Reshaping a nanobody against a bacterial immunity protein

The starting design is a 113-residue nanobody that sits with its CDR2 across a largely hydrophobic face of Immunity protein 27, from a bacterial polymorphic toxin system. The structures and outcomes here are all computed predictions, with no laboratory measurement behind them.

Target: MKLKSEETKLIGNWIFDNEKIITDPVSERINYLIKNYLIKIKTDESGWDILYQDIEDKRYWELIFSQSNLQGGGPPSLLSIDETIAKKKYNILNK

Starting nanobody: DVQLQASGGGSVQAGGSLRLSCVASQNINSKYDMGWYRQVPGSQRERVALIFGDIEIQAGSVEGRFTISRDNAKNSIYLQMNNLKPEDSAVYYCRAEGSKSYWGQGTQVTVSS

Predicted complex (target, then binder):
Amino acid sequence: MKLKSEETKLIGNWIFDNEKIITDPVSERINYLIKNYLIKIKTDESGWDILYQDIEDKRYWELIFSQSNLQGGGPPSLLSIDETIAKKKYNILNK
Amino acid sequence: DVQLQASGGGSVQAGGSLRLSCVASQNINSKYDMGWYRQVPGSQRERVALIFGDIEIQAGSVEGRFTISRDNAKNSIYLQMNNLKPEDSAVYYCRAEGSKSYWGQGTQVTVSS
């Protein structure tokens, strides 16, 4: 559901069962949060990393994909990011 | 196994448009990450677009020009490519992404100046 104050990362994993890709619960939760709860702020210059903000506690979170644009890309991760680092990485000037 | 068939490539003048299609042999519902990659000879494949659930992501180099979409009823994904540039020339591949990946056969896109 909502992100708890003690959570700092959600790491998706791809699960494979008998040649079928099955739902990864963490990846589903990430998708739910970015669709229904978190507010999209900005993408980075590569287009692959996306900054979100939790409206309730104002923490910043970034969506990244392991091995992003290289051969084999990876599952999603949603990671808490420090405000100062987020502003620099995503080129955010004023609040 | 998932079989993927990409099509829609061809030759086009710079500034033109193409629409790539990728059809899967079975249901590729919202559980798969679906993507488009491209490869120039001698280079690694480069991801240009991804659908993760309901989220559509494009590489910064094609932002505003390429749009990925999915039609789950047709087990298909698409890549709309507008304002094409010579550097977009490559073999384009679709991919169903998971711990085991499935790749389509490539479709050639050639953009002449």

Numbering runs sequentially along each chain, without an antibody scheme. The binder's L50, I57, A59 and framework R47 gather around target W48, while its F52 and I55 meet a target helix, where D54 forms a salt bridge with target K35. CDR1 reaches target I21, and CDR3 reaches target W14 and F16. Every swap is in the binder, and each variant is built from and compared with the best design so far.

1. What does F52->L + G98->R do? In CDR2, F52 lies against target I30, N31, I34, F65 and P76, with a backbone hydrogen bond to N31. In CDR3, G98 grazes target W14 and I21. Prediction: a large loss, with no reliable placement on the target. Leucine may underfill the ring's space, or arginine may crowd the glycine's.

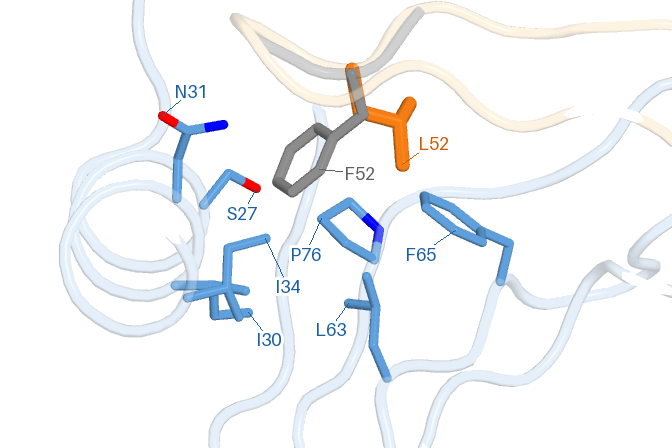
F52->L laid onto the earlier pose near target I30, I34 and F65, with the old side chain gray, the new one orange and target residues blue. In every panel, a dashed line is a polar contact in that particular model; the description keeps to bonds found in a majority of the models.

2. How about F52->W + G53->F? F52 has the same neighbors, and G53 only brushes target N31. Prediction: a gain, and both swaps are kept. W52 meets target S27, I30, F65 and P76, while F53 covers target T23 and N31. Elsewhere, binder R47 gains a hydrogen bond to the backbone of target S66. The added aromatic surface probably fills space along the helix, though the credit cannot be divided.

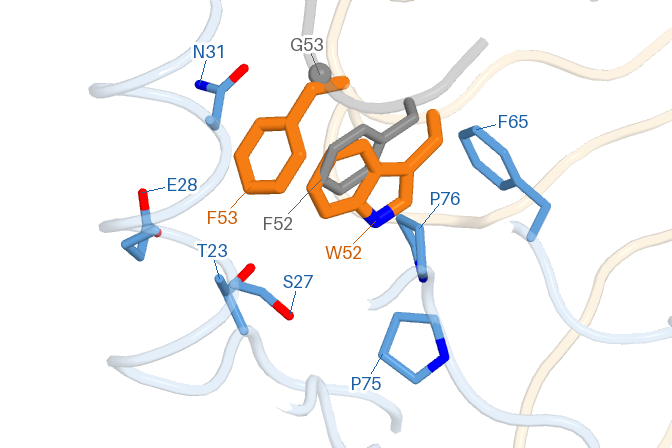
F52->W + G53->F beside target T23, S27, N31, F65 and P76.

3. Does S99->P matter? This CDR3 serine rests on target F16. Prediction: no real change, so serine stays. Proline reaches target W14 and I21 as well as F16, but the wider contact brings no evident benefit.

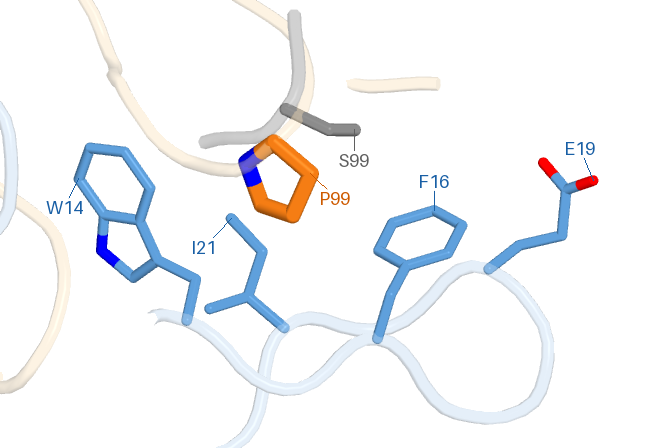
S99->P beside target W14, F16 and I21.

4. What follows from F53->L + R95->H? F53 covers target T23 and N31, and R95 in CDR3 hydrogen-bonds to the backbone of target S68. Prediction: binding is much weaker, and the complex has no dependable arrangement. Leucine lacks the flat ring and histidine lacks arginine's reach, so either could be responsible.

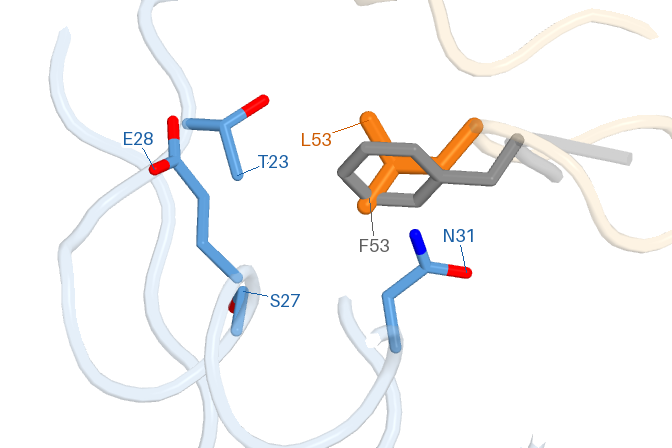
F53->L near target T23, S27, E28 and N31.

5. What about Y32->M + L50->T + R95->T + S99->L? Y32 in CDR1 touches target I21, L50 in CDR2 touches W48 and F65, R95 bonds to S68, and S99 meets F16. Prediction: essentially level, and nothing is kept. M32, T50 and L99 retain those partners, T95 loses steady contact, and binder K31 gains a salt bridge to target E28. The R95 bond looks dispensable, which shifts suspicion in variant 4 toward F53->L.

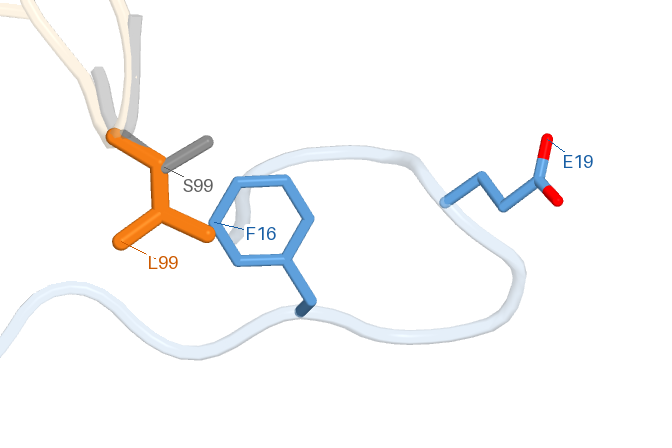
S99->L near target F16 and E19.

6. How does K31->T fare? This CDR1 lysine leans on target T23. Prediction: about the same, so lysine remains. Threonine only skims target W14, I21 and T23, suggesting that the long, charged side chain contributes little.

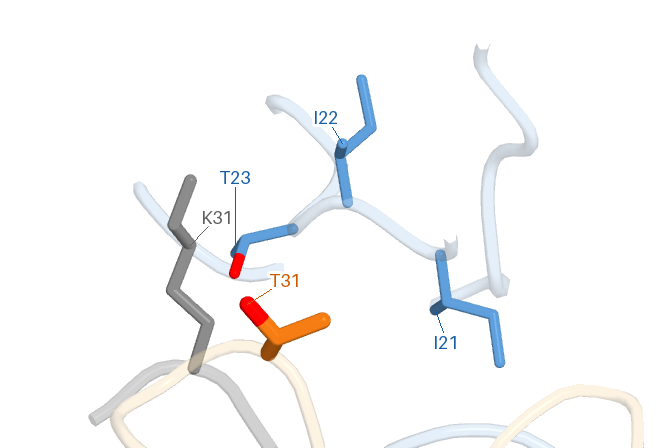
K31->T near target I21, I22 and T23.

7. What happens with L50->P + F53->N? L50 sits against target W48 and F65, and F53 against T23 and N31. Prediction: a steep loss, leaving the binder's position uncertain. Proline may distort the strand leading into CDR2, and asparagine offers far less nonpolar surface than phenylalanine.

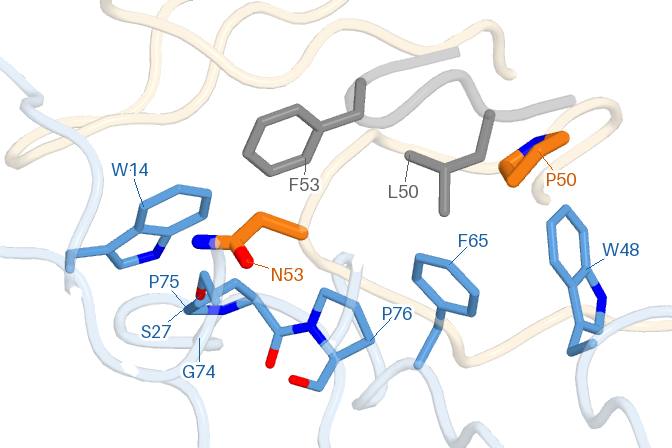
L50->P + F53->N laid onto the earlier pose near target S27, W48 and F65.

8. And D54->H + I55->P? These CDR2 neighbors face the target helix, D54 pairing with K35 and I55 touching I34. Prediction: far weaker binding, with no convincing complex. Histidine removes the negative charge opposite the lysine, while proline restricts the backbone, and either could unsettle the loop.

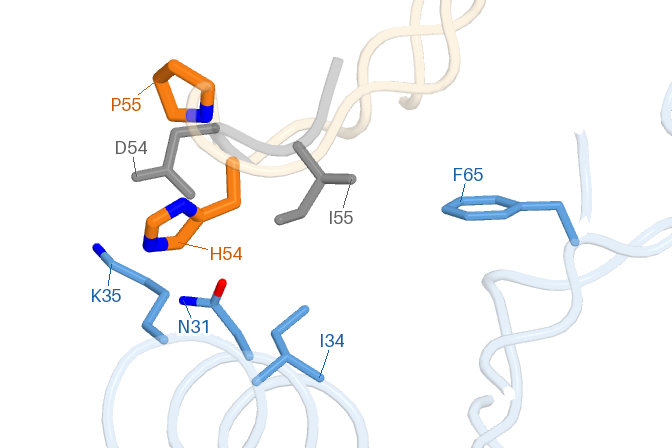
D54->H + I55->P laid onto the earlier pose near target N31, I34 and K35.

9. Where does K31->S + F53->D + D54->I + S99->P lead? K31 touches target T23, F53 touches T23 and N31, D54 pairs with K35, and S99 meets F16. Prediction: a large loss, and no settled binding position. Since K31->T and S99->P were each neutral alone, the likelier causes are in CDR2, where a ring becomes an acid and the salt bridge partner disappears.

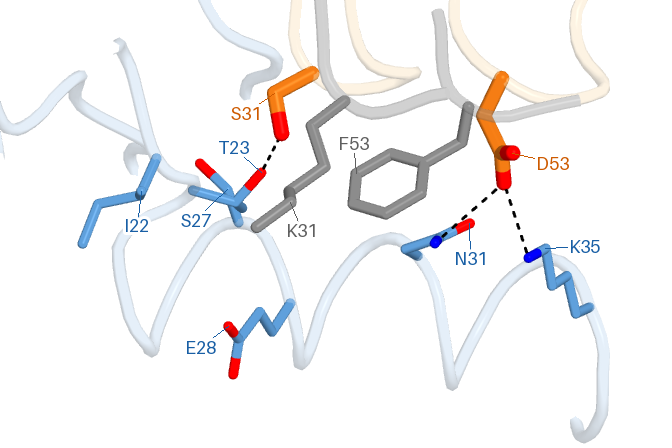
K31->S + F53->D near target T23, E28 and N31.

10. Does K31->L + K100->R make a difference? K31 rests on target T23, while K100 in CDR3 now has no lasting contact. Prediction: effectively a tie, and neither is kept. Leucine still meets target T23 and arginine finds no regular partner, so both positions appear tolerant.

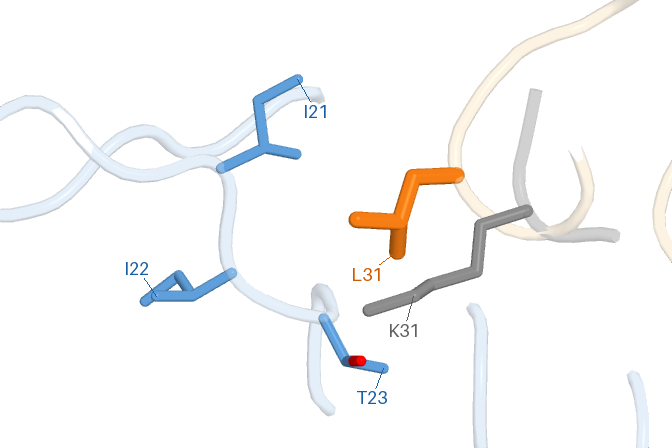
K31->L near target I21, I22 and T23.

11. What comes of W52->E + D54->N + I57->P + G98->S? W52 contacts target S27, I30, F65 and P76, and D54 pairs with K35. I57 in CDR2 meets target W48, I50 and F65, while G98 grazes W14, I21 and G73. Prediction: a heavy loss, with no trustworthy placement. A charge among hydrophobic neighbors, a lost salt bridge and a kinked backbone are all plausible causes.

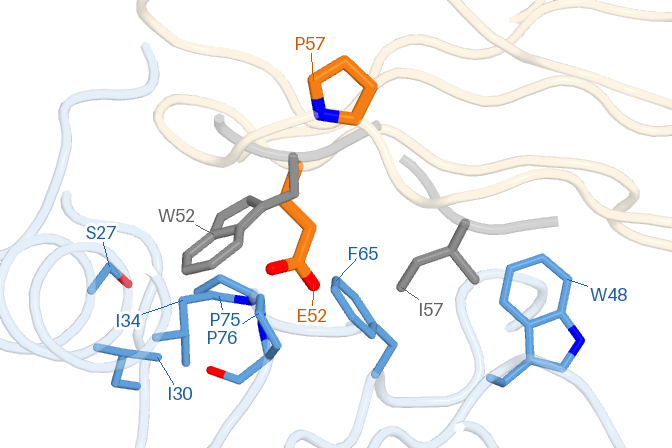
W52->E + I57->P laid onto the earlier pose near target I30, W48, F65 and P76.

12. What does I57->L do alone? Isoleucine sits against target W48, I50 and F65. Prediction: binding is stronger, and this becomes the best design so far. Leucine has the same partners, so the contacts do not explain the gain. Branching farther from the backbone may simply fit this patch better.

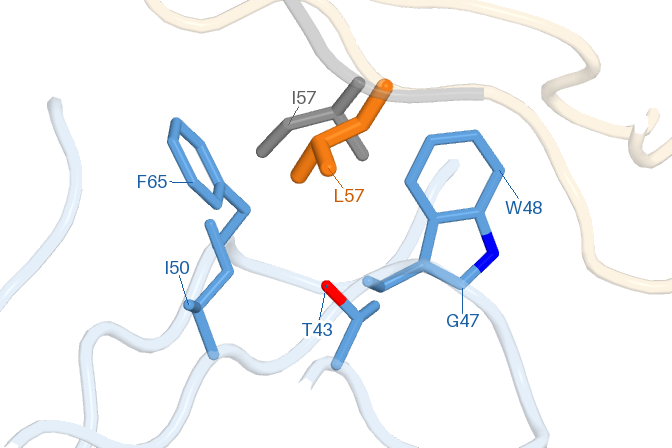
I57->L beside target W48, I50 and F65.

13. How does L50->V + F53->V turn out? L50 touches target W48 and F65, and F53 now lies against E28 and N31. Prediction: a large loss. V50 keeps only target W48, V53 has no steady partner, and binder W52 loses target I30. Similarly small threonine was tolerated at position 50 in variant 5, so losing the F53 ring is the likelier cause.

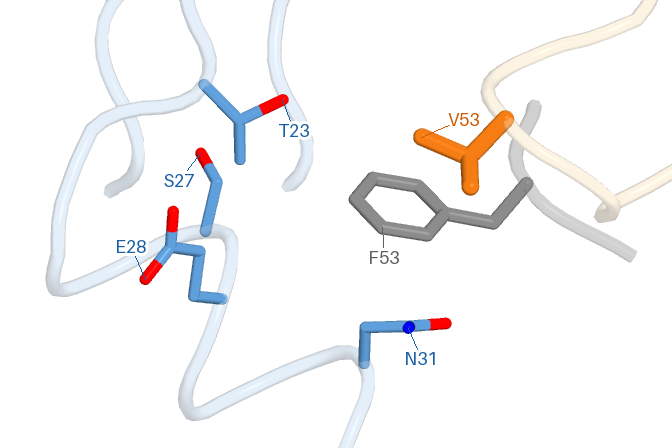
F53->V near target T23, E28 and N31.

14. What about S99->P + S101->V in CDR3? S99 now meets target W14 and F16, and S101 brushes Q71. Prediction: a gain, and the pair is carried forward. P99 keeps the same partners, while V101 skims target L70, Q71 and G72. Binder E97 gains hydrogen bonds to target W14 and the G74 backbone. Proline alone was neutral earlier, so valine, or the two together, may position the loop better.

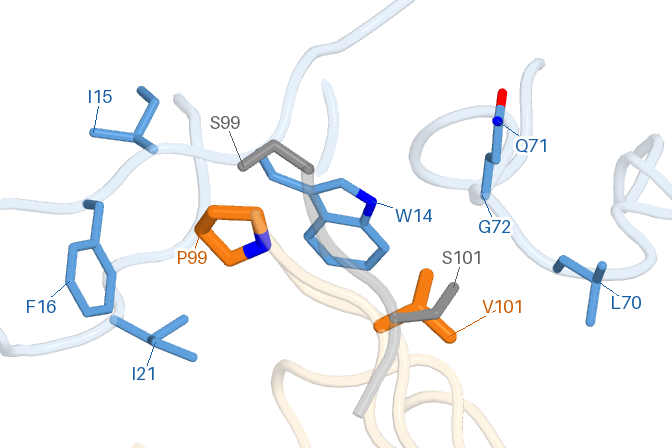
S99->P + S101->V near target W14, F16, L70, Q71 and G72.

15. What follows from K31->N + Y32->F + D33->I + Q58->V? In CDR1, K31 now touches target I22, Y32 grazes W14, and D33 rests on W14. Q58 in CDR2 skims target S46, G47 and W48. Prediction: stronger binding, and all four are kept. I33 spans target W14, F65 and P76, F32 meets I21, and V58 stays peripheral. Binder N31 touches target T23, to which binder N29 gains a hydrogen bond. Replacing an acid with a hydrophobic side chain among nonpolar rings is an attractive explanation, though that swap is not isolated.

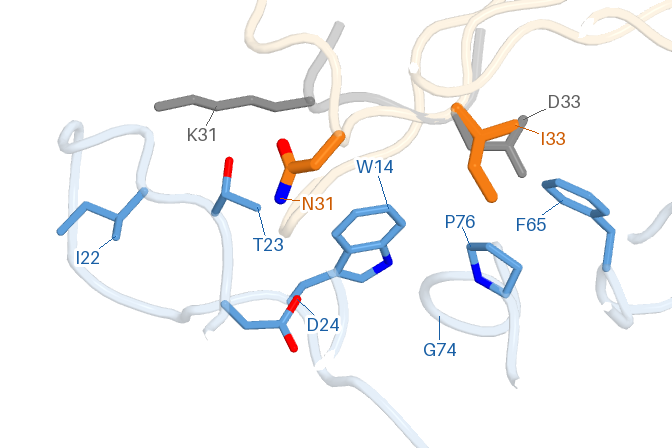
K31->N + D33->I near target W14, T23, F65 and P76.

16. How does I33->W compare? Isoleucine lies against target W14, F65 and P76. Prediction: a loss, so isoleucine stays. Tryptophan keeps target W14 and F65 and bonds to the G74 backbone, but gives up P76. Binder E97 loses its hydrogen bond to target W14, and framework R45 and R47 lose target L70 and S68. The big ring probably pushes its neighbors out of place.

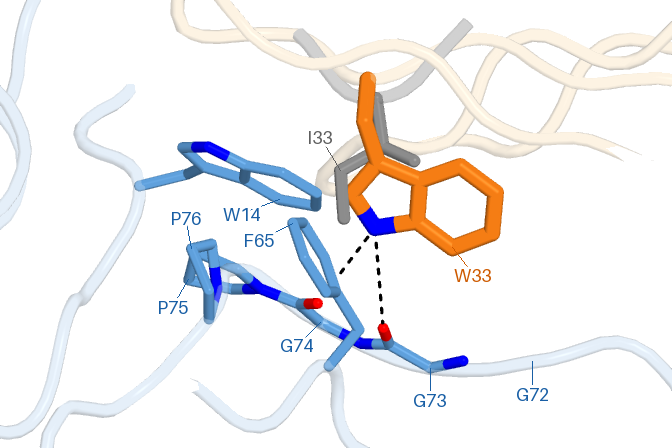
I33->W beside target W14, F65, G74 and P76.

17. And L50->F + F53->S + A59->S + V101->A? L50 meets target W48 and F65, F53 meets N31, A59 in CDR2 touches W48, and V101 grazes Q71 and G72. Prediction: binding is weaker, and the variant is dropped. F50 and S59 keep their partners, S53 hydrogen-bonds to target N31, and A101 loses steady contact. Binder I33 loses target P76, and binder N29 loses its bond to T23. Crowding at position 50 or lost nonpolar surface elsewhere could account for this.

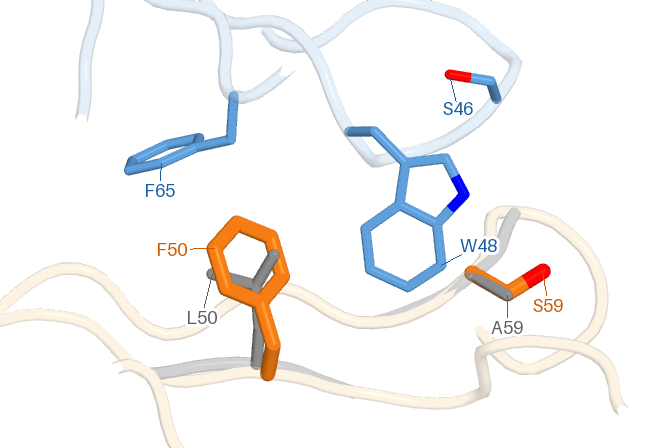
L50->F + A59->S near target S46, W48 and F65.

The best design overall is variant 15, which also carries the swaps from variants 2, 12 and 14. Its interface is modelled with confidence, and its predicted binding is far stronger than the starting design's.

Final nanobody: DVQLQASGGGSVQAGGSLRLSCVASQNINSNFIMGWYRQVPGSQRERVALIWFDIELVAGSVEGRFTISRDNAKNSIYLQMNNLKPEDSAVYYCRAEGPKVYWGQGTQVTVSS

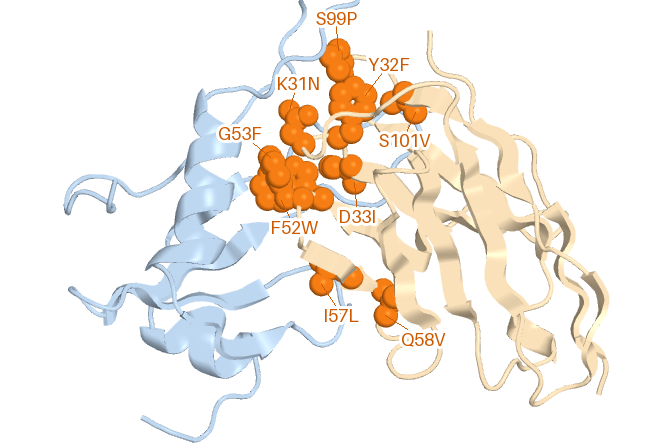
The final complex, with the target pale blue, the binder pale orange and side chains that differ from the start as orange spheres.

What this target wants, as the predictions have it, is well-fitted hydrophobic coverage centered on CDR2. They favor aromatic side chains at binder positions 52 and 53, with tryptophan between target I30, F65 and P76 and phenylalanine against target N31. Every variant replacing F53 loses ground, though always alongside other swaps. Around target W48 and F65, leucine suits position 50 and beats isoleucine at 57. Position 33 favors a medium hydrophobic residue facing target W14.

Polar contacts frame that core: binder D54 with target K35, E97 with target W14 and the nearby glycine backbone, and R47 with the backbone of target S66. P99 and V101 are favored as a pair, while positions 31 and 100 look permissive. The predictions argue against tryptophan at 33 and, less directly because those swaps come in groups, against shrinking the rings at 52 and 53, removing the acid at 54, or putting proline at 50, 55 or 57.